Fitting a minibinder to a calponin-homology domain

How does a small protein cover a surface where greasy side chains sit right beside charged ones? This site on a yeast calponin-homology (CH) domain-containing protein mixes phenylalanine and methionine, which favor burial, with glutamate, which needs water or a polar partner.

The target sequence: MSFQNASTNLDQDLKNSRQSKYQSSEPEVKQWIYNILSIPKNIQTQYSQNNLDLLDILKDGEVLCKLGNLLPIDNKPTSKYKNSKMPFIQMENISFFLSTCKTIGIPHDEIFQTVDLFERKDPYQIIITLISFSRKAHDLSPTSFPTLIGPKTVKVKPTIPKKPIGLSSKYN

The starting binder, 69 residues long: MSEETKKEVIKFSEHLEKLAKTFGGYLNRQIKKLIKSGAPKEEIIDIIEFFRSFMASKVDEIIDKIKEG

Modelled complex:
């Protein structure tokens, strides 16, 4: 029999499921980003030692804009990002990446909203977006984006070759 | 205005619409959080002043673009 409590329990079950999907997927997505942007090992270790998860690393929008800047497209919105601790600047950086996602044809329902990242409203939506981004980016530039995230995976362990393109400038 | 300037103005107008939705919502939520936590009024004023300054700079950018072209 359906009750008000059953409806409330369904909503909580859906939130718990998406949080579990985020937790299980975010290490693979982090590793993909580290490989694409050639992030130095000492910086990766600093992130781990400070307990920074994927959303923490992405919050200021700089890493996202660096990913967008590798795309072979004209008039990149992501080229306008600014390195800043100011929240409105960080949210604008994120919006540049989201605009880029639209430009390269990621479906609207696969693109996260700024609040999903910046305020952690729906962390798994970031995973969905980055999976879609990796596929579009690979099609546009296999040289800059030689690997994918997610289920077009082979049956073997996903050891993704390091990309030889430039270092991330993001440091703590 | 040149055709390039017209395109830039339209792009900025679309960007400004997105900024108003996202940043207005963020500001509202931050003000509510600060009030609920009993934060000093200076902290509330600071985030409002930063929002005003940021939005003013965006408005100035488009005005300058129009004046150039």
């Amino acid at each position: 029999m359906s009750f008000q409590n059953a409806s409330t329990n369904l909503d909580q079950d859906l939130k718990n499921s998406r949080q579990s999907k985020y937790q299980s997927s975010e290490p693979e997505v982090k590793q993909w980003i580290y490989n694409i942007l050639s992030i130095p090992k000492n910086i990766q270790t600093q992130y781990s030692q400070n307990n920074l998860d994927l959303l923490d690393i992405l919050k200021d929008g700089e890493v996202l804009c660096k990913l967008g800047n590798l795309l072979p497209i004209d008039n990149k919105p992501t080229s306008k990002y600014k390195n800043s601790k100011m929240p409105f600047i960080q949210m604008e950086n994120i919006s540049f990446f989201l605009s880029t996602c639209k430009t390269i044809g990621i479906p609207h329902d696969e693109i996260f909203q700024t609040v999903d990242l910046f305020e952690r409203k729906d962390p798994y939506q970031i995973i969905i977006t980055l999976i879609s981004f990796s596929r579009k980016a690979h099609d546009l530039s296999p040289t800059s984006f030689p690997t994918l995230i997610g289920p077009k995976t082979v049956k073997v362990k996903p050891t993704i070759p390091k990309k030889p393109i430039g270092l991330s400038s993001k440091y703590n | 205005m040149s055709e390039e300037t017209k395109k830039e103005v339209i792009k900025f107008s679309e960007h400004l619409e997105k900024l108003a939705k996202t940043f207005g919502g963020y500001l509202n939520r931050q003000i509510k959080k600060l009030i609920k936590s009993g934060a000093p009024k200076e902290e509330i004023i600071d985030i409002i002043e930063f929002f005003r300054s940021f939005m003013a700079s965006k408005v100035d950018e488009i005005i300058d673009k129009i004046k150039e072209g």

Two binder helices face a hydrophobic patch around target F88 and M91, flanked by E92 and E119. All structures and outcomes here are computed predictions, and none has been tested experimentally.

What does R29S do to a binder whose R29, on the first helix, forms a salt bridge with target E119? Computed binding goes down. The variant has no reliable pose, plausibly because serine lacks both the reach and the charge to pair with the glutamate.

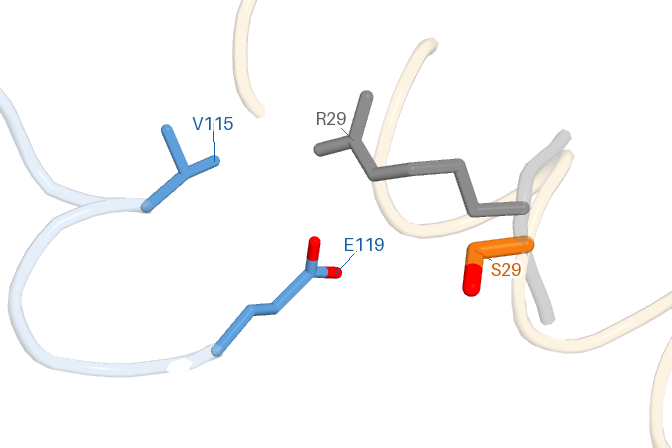
R29S beside target V115 and E119, with the old side chain in gray, the new one in orange and target residues in blue. Here and below, any dashes link polar atoms that lie close in one sampled model; a bond that most other predictions lack is treated as absent in the text.

How about H15K with R29N, replacing a histidine that hydrogen-bonds to target E92 along with that same arginine? This variant is predicted to bind worse, and it cannot be placed with confidence. Losing the salt bridge may contribute, but the two effects cannot be separated.

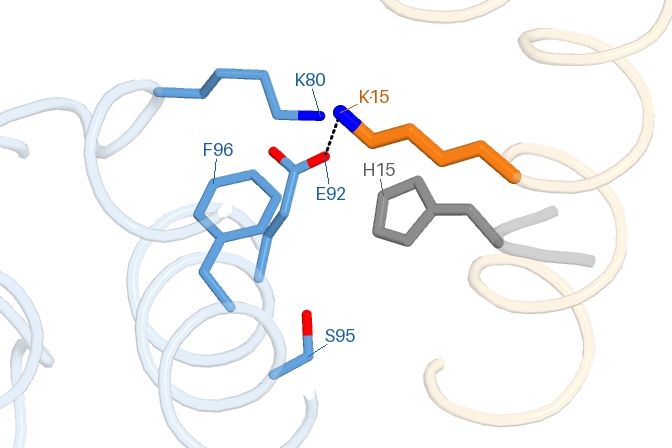
H15K with target K80, E92, S95 and F96.

On the binder's second helix, F51 rests against target F88, so what follows from F51Y? The modelled interaction stays about the same, and the edit is not kept. Tyrosine still meets F88, suggesting that the ring does the work and the hydroxyl adds little.

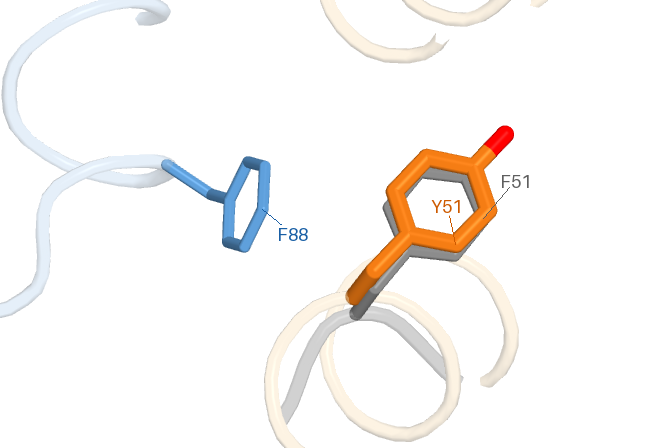
F51Y next to target F88.

Binder F23 touches target F88, M91 and E92, while binder F54 touches F88, I89 and E92. What happens with F23H and F54V together? Computed binding drops sharply, leaving no dependable pose. Changing both rings may remove too much cover from F88, though neither edit can be blamed alone.

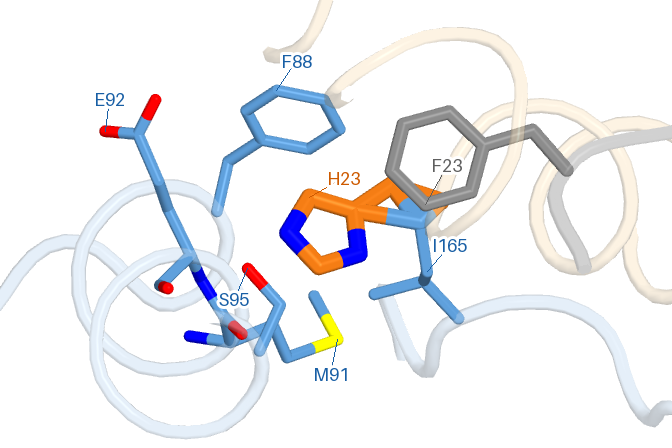
F23H among target F88, M91, E92, S95 and I165.

What if R29K comes with F51V, altering the partners of target E119 and F88 respectively? The pair is predicted to diminish binding greatly, and the variant's placement is uncertain. Lysine keeps the charge, so the cause may be its different geometry, the loss of the ring at 51, or both.

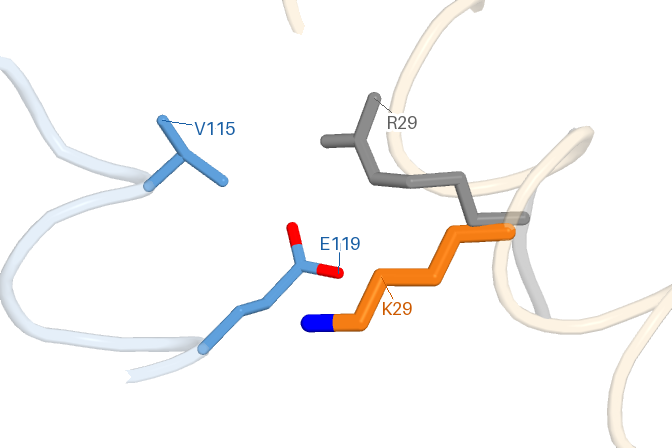
R29K near target V115 and E119, with the variant laid onto the earlier design's pose.

Binder F50 also leans on target F88 from the second helix. How does F50Q fare? The modelled interaction gets much stronger, making this the best design so far. Glutamine touches target M86 as well as F88, while binder F23 loses contact with target E92. A flexible side chain with a polar tip may suit this spot better than a bulky ring.

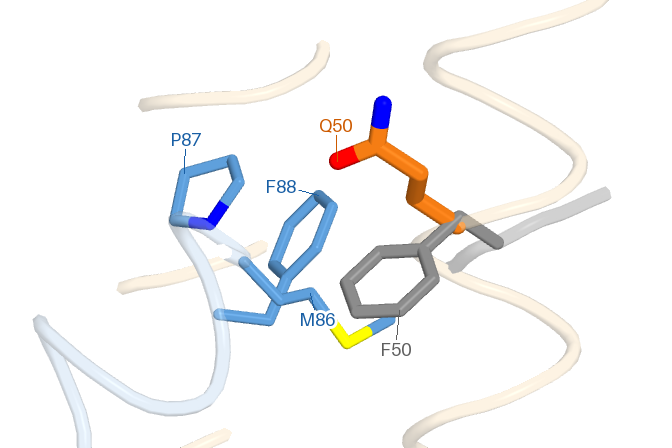
F50Q alongside target M86, P87 and F88.

With Q50 in place, what comes of Y26L, at a first-helix tyrosine that spans target P87, F88, M91, F118 and E119? The variant underperforms badly in silico. Leucine reaches only M91, and the interface shifts: binder H15, L19 and T22 lose contacts, and R29 ends up near the like-charged target K121. The broad ring seems to help seat the whole helix.

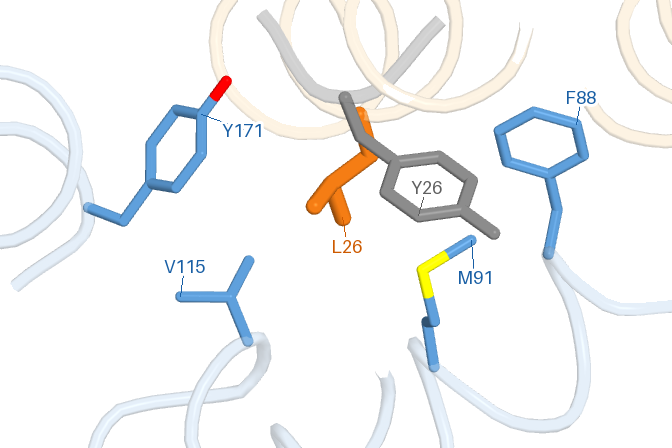
Y26L with target F88, M91, V115 and Y171, the old binder laid onto the new pose.

What is the effect of Q50I, where glutamine lies against target M86 and F88? Computed binding falls steeply. Isoleucine touches the same residues, so contacts alone do not explain the drop. Its branched shape or its lack of a polar tip may be responsible.

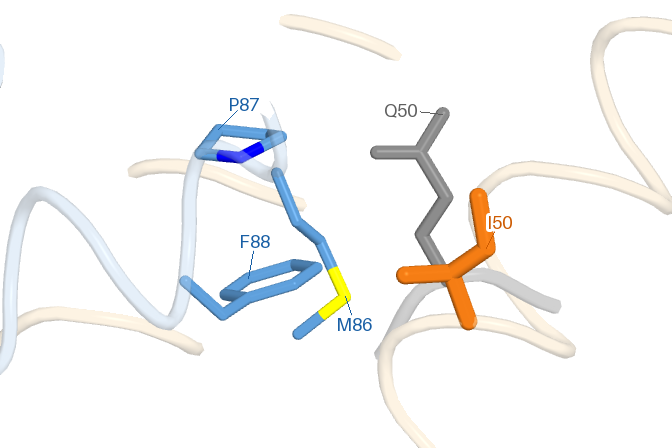
Q50I beside target M86, P87 and F88.

A helical turn away, binder I47 contacts target F88. What does I47K bring? The modelled interaction gets weaker. Lysine only grazes target P87 and F88, although binder F23 regains its contact with target E92. A charged side chain is probably a poor substitute for compact hydrophobic packing here.

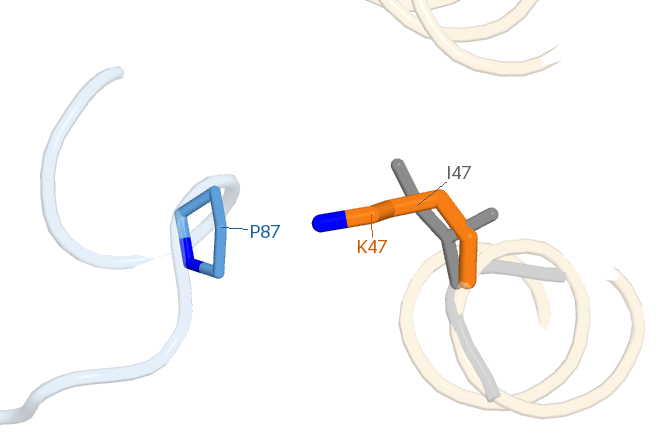
I47K near target P87, with the old binder laid onto the new pose.

How does Y26N compare, putting a small amide in place of the ring that stretches from target P87 to E119? It is predicted to bind far worse. Asparagine keeps only target M91, and binder H15, L19 and T22 again lose contacts. Since a polar and a greasy replacement behave alike, tyrosine's size and shape are likely what matter.

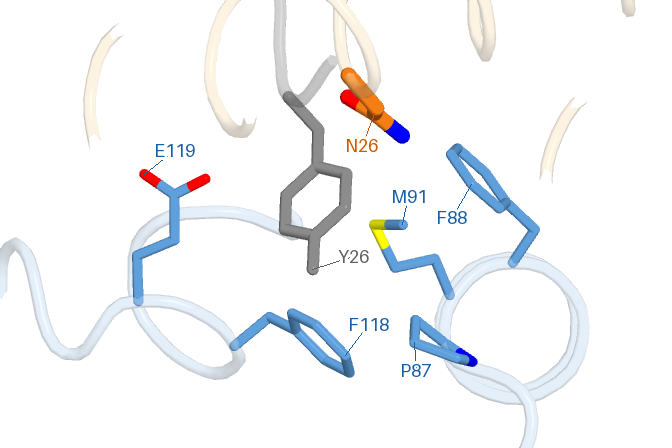
Y26N among target P87, F88, M91, F118 and E119.

Binder F54 now lies against target M86, F88, I89 and E92. What changes with F54H? Computed binding goes up, and H54 joins Q50 in the best design so far. Histidine gives up M86 but retains the other contacts and adds a hydrogen bond to E92. Binder K58 also settles against E92 and is no longer close to the positive target K82. A polar ring appears well matched to this border between hydrophobic and acidic surface.

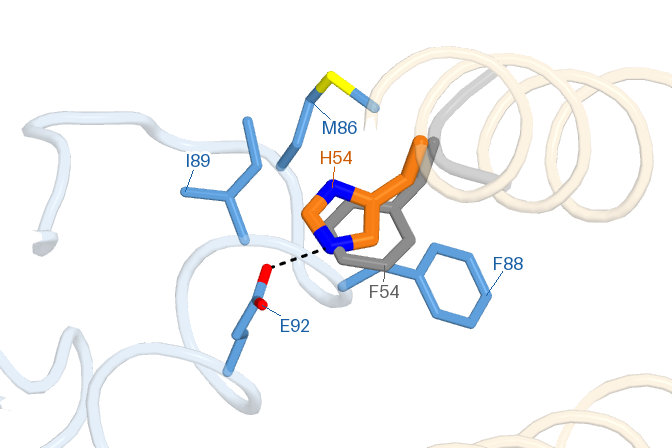
F54H with target M86, F88, I89 and E92.

What about F23A, which removes a binder ring touching target F88 and M91? Predicted binding is essentially unchanged, and F23 stays. Alanine still touches F88, binder H54 gains a hydrogen bond to that residue's backbone, and binder R29 loses some packing against target E119. These changes may offset each other, or the ring may simply contribute little.

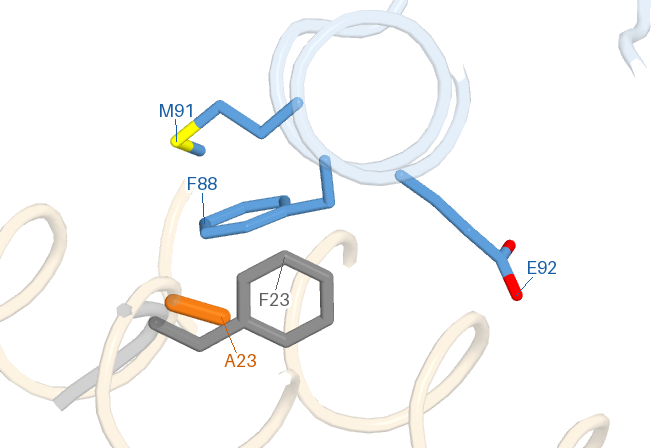
F23A facing target F88, M91 and E92.

On the binder's first helix, F12 has no consistent target contact and T22 touches target T114. Where do F12M and T22I lead? Together they are predicted to boost binding, and both enter the best design so far. M12 makes no steady contact either, while I22 reaches target M91 as well as T114. Binder K18 is no longer near the like-charged target K102, and binder R29 loses packing against target E119. The added hydrophobic contact is a plausible cause, but neither edit is tested alone.

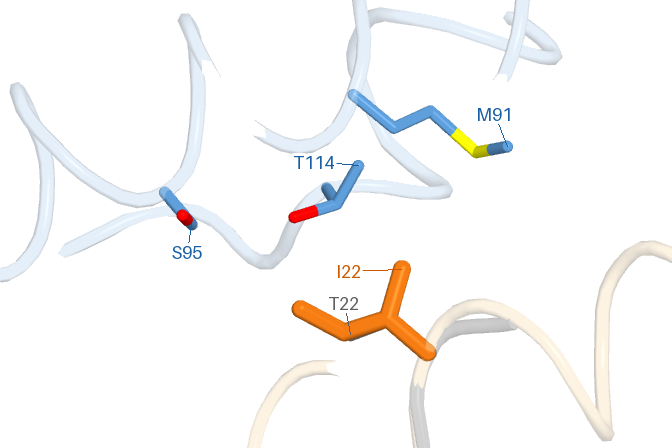
T22I beside target M91, S95 and T114.

In this new setting, what does Q50F do, returning the original ring to where glutamine meets target M86 and F88? The variant underperforms in silico. Phenylalanine touches both residues too, and binder R29 regains its packing on target E119. Reaching M86 therefore seems insufficient to explain glutamine's advantage, which may lie in its polarity.

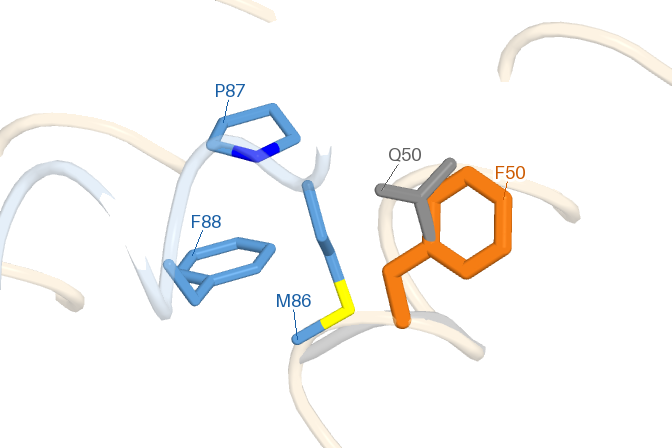
Q50F next to target M86, P87 and F88.

How does I47L fare, changing the branching of a side chain that touches target F88? Computed binding holds about level, so I47 remains. Leucine makes the same contact, suggesting that either medium-sized hydrophobic residue can serve.

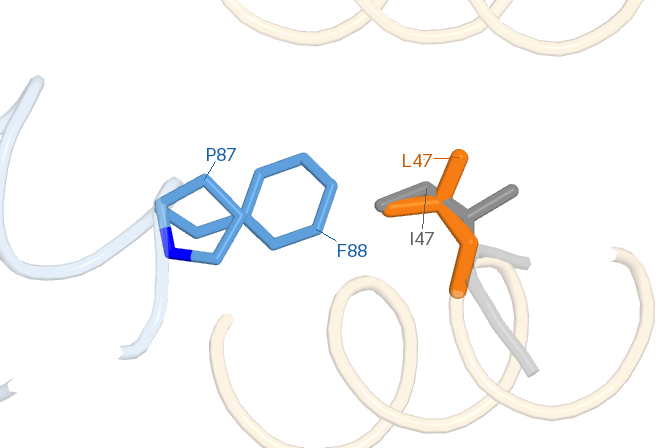
I47L with target P87 and F88.

What results from pairing I22G with I47W, when the first isoleucine touches target M91 and T114 and the second touches F88? The modelled interaction gets much weaker. Glycine scarcely reaches M91, and binder K18 is again close to target K102. Tryptophan meets target P87 and F88, and binder L27 also picks up F88. Lost packing, glycine's tendency to loosen helices and tryptophan's bulk could each contribute.

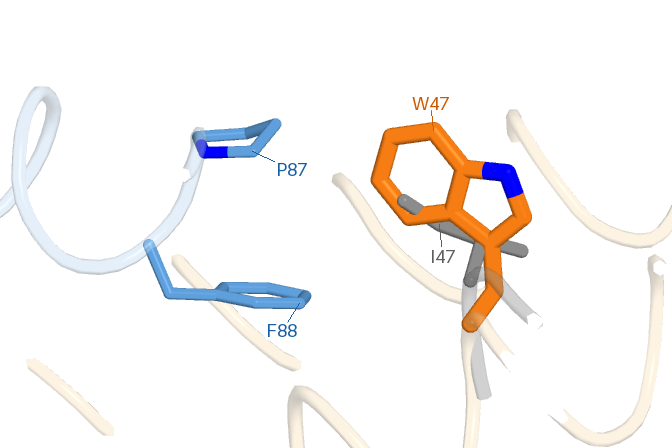
I47W alongside target P87 and F88.

Binder K18 hydrogen-bonds to target S99 in the best design so far. What happens when K18D reverses its charge? The variant is predicted to bind about equally well, and the edit is not carried forward. Aspartate finds no lasting partner, which suggests that the hydrogen bond is worth little.

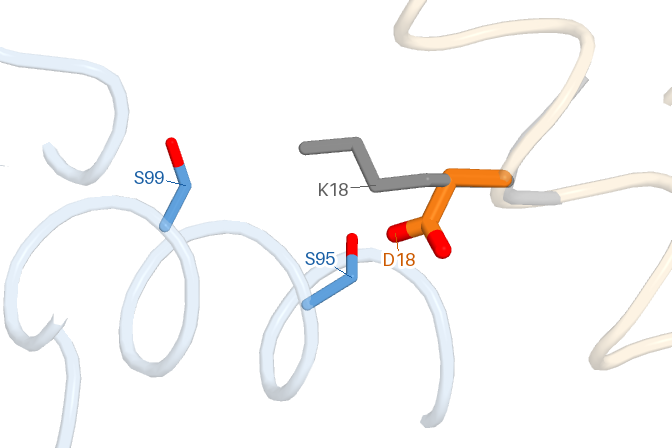
K18D near target S95 and S99.

Binder H15 hydrogen-bonds to target E92 and rests against F96, while binder Y26 covers target P87, F88, M91, F118 and E119. How do H15N and Y26I fare together? Computed binding goes far down, and no trustworthy pose emerges. This fits the other replacements of Y26, although H15N may share responsibility.

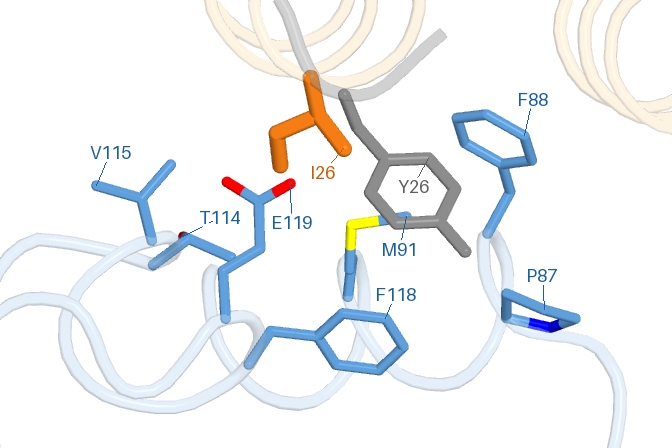
Y26I among target P87, F88, M91, T114, V115, F118 and E119.

The best design overall carries F12M, T22I, F50Q and F54H. It is predicted to bind far better than the start, with a confidently modelled interface.

Its sequence: MSEETKKEVIKMSEHLEKLAKIFGGYLNRQIKKLIKSGAPKEEIIDIIEQFRSHMASKVDEIIDKIKEG

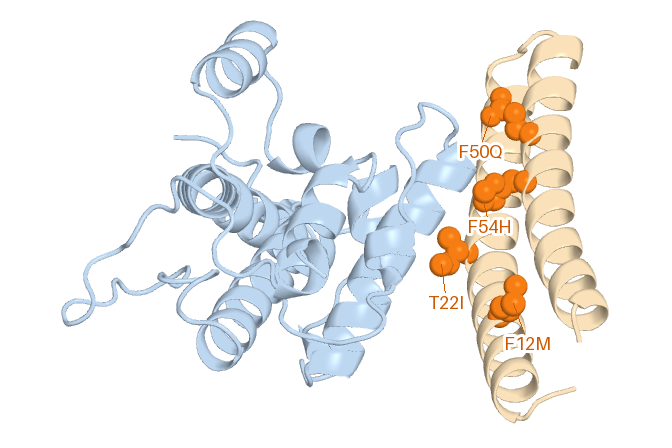
The final complex, with the target in pale blue, the binder in pale orange and side chains that differ from the start as orange spheres.

The predictions favor a binder that covers target F88 and M91 with hydrophobic side chains and meets the nearby glutamates with polar ones. On the first helix, that means a broad tyrosine ring at 26, arginine at 29 to pair with target E119, and probably isoleucine at 22. On the second, it means isoleucine or leucine at 47, glutamine at 50, probably an aromatic ring at 51, and histidine at 54, which joins binder H15 and K58 around target E92. Binder positions 18 and 23 look more forgiving.

The edits to avoid, by these predictions, are smaller side chains at 26, serine at 29, lysine at 47, and phenylalanine or isoleucine at 50. Touching a hydrophobic target residue does not always call for a hydrophobic partner: at both 50 and 54, a polar side chain outperforms phenylalanine in silico.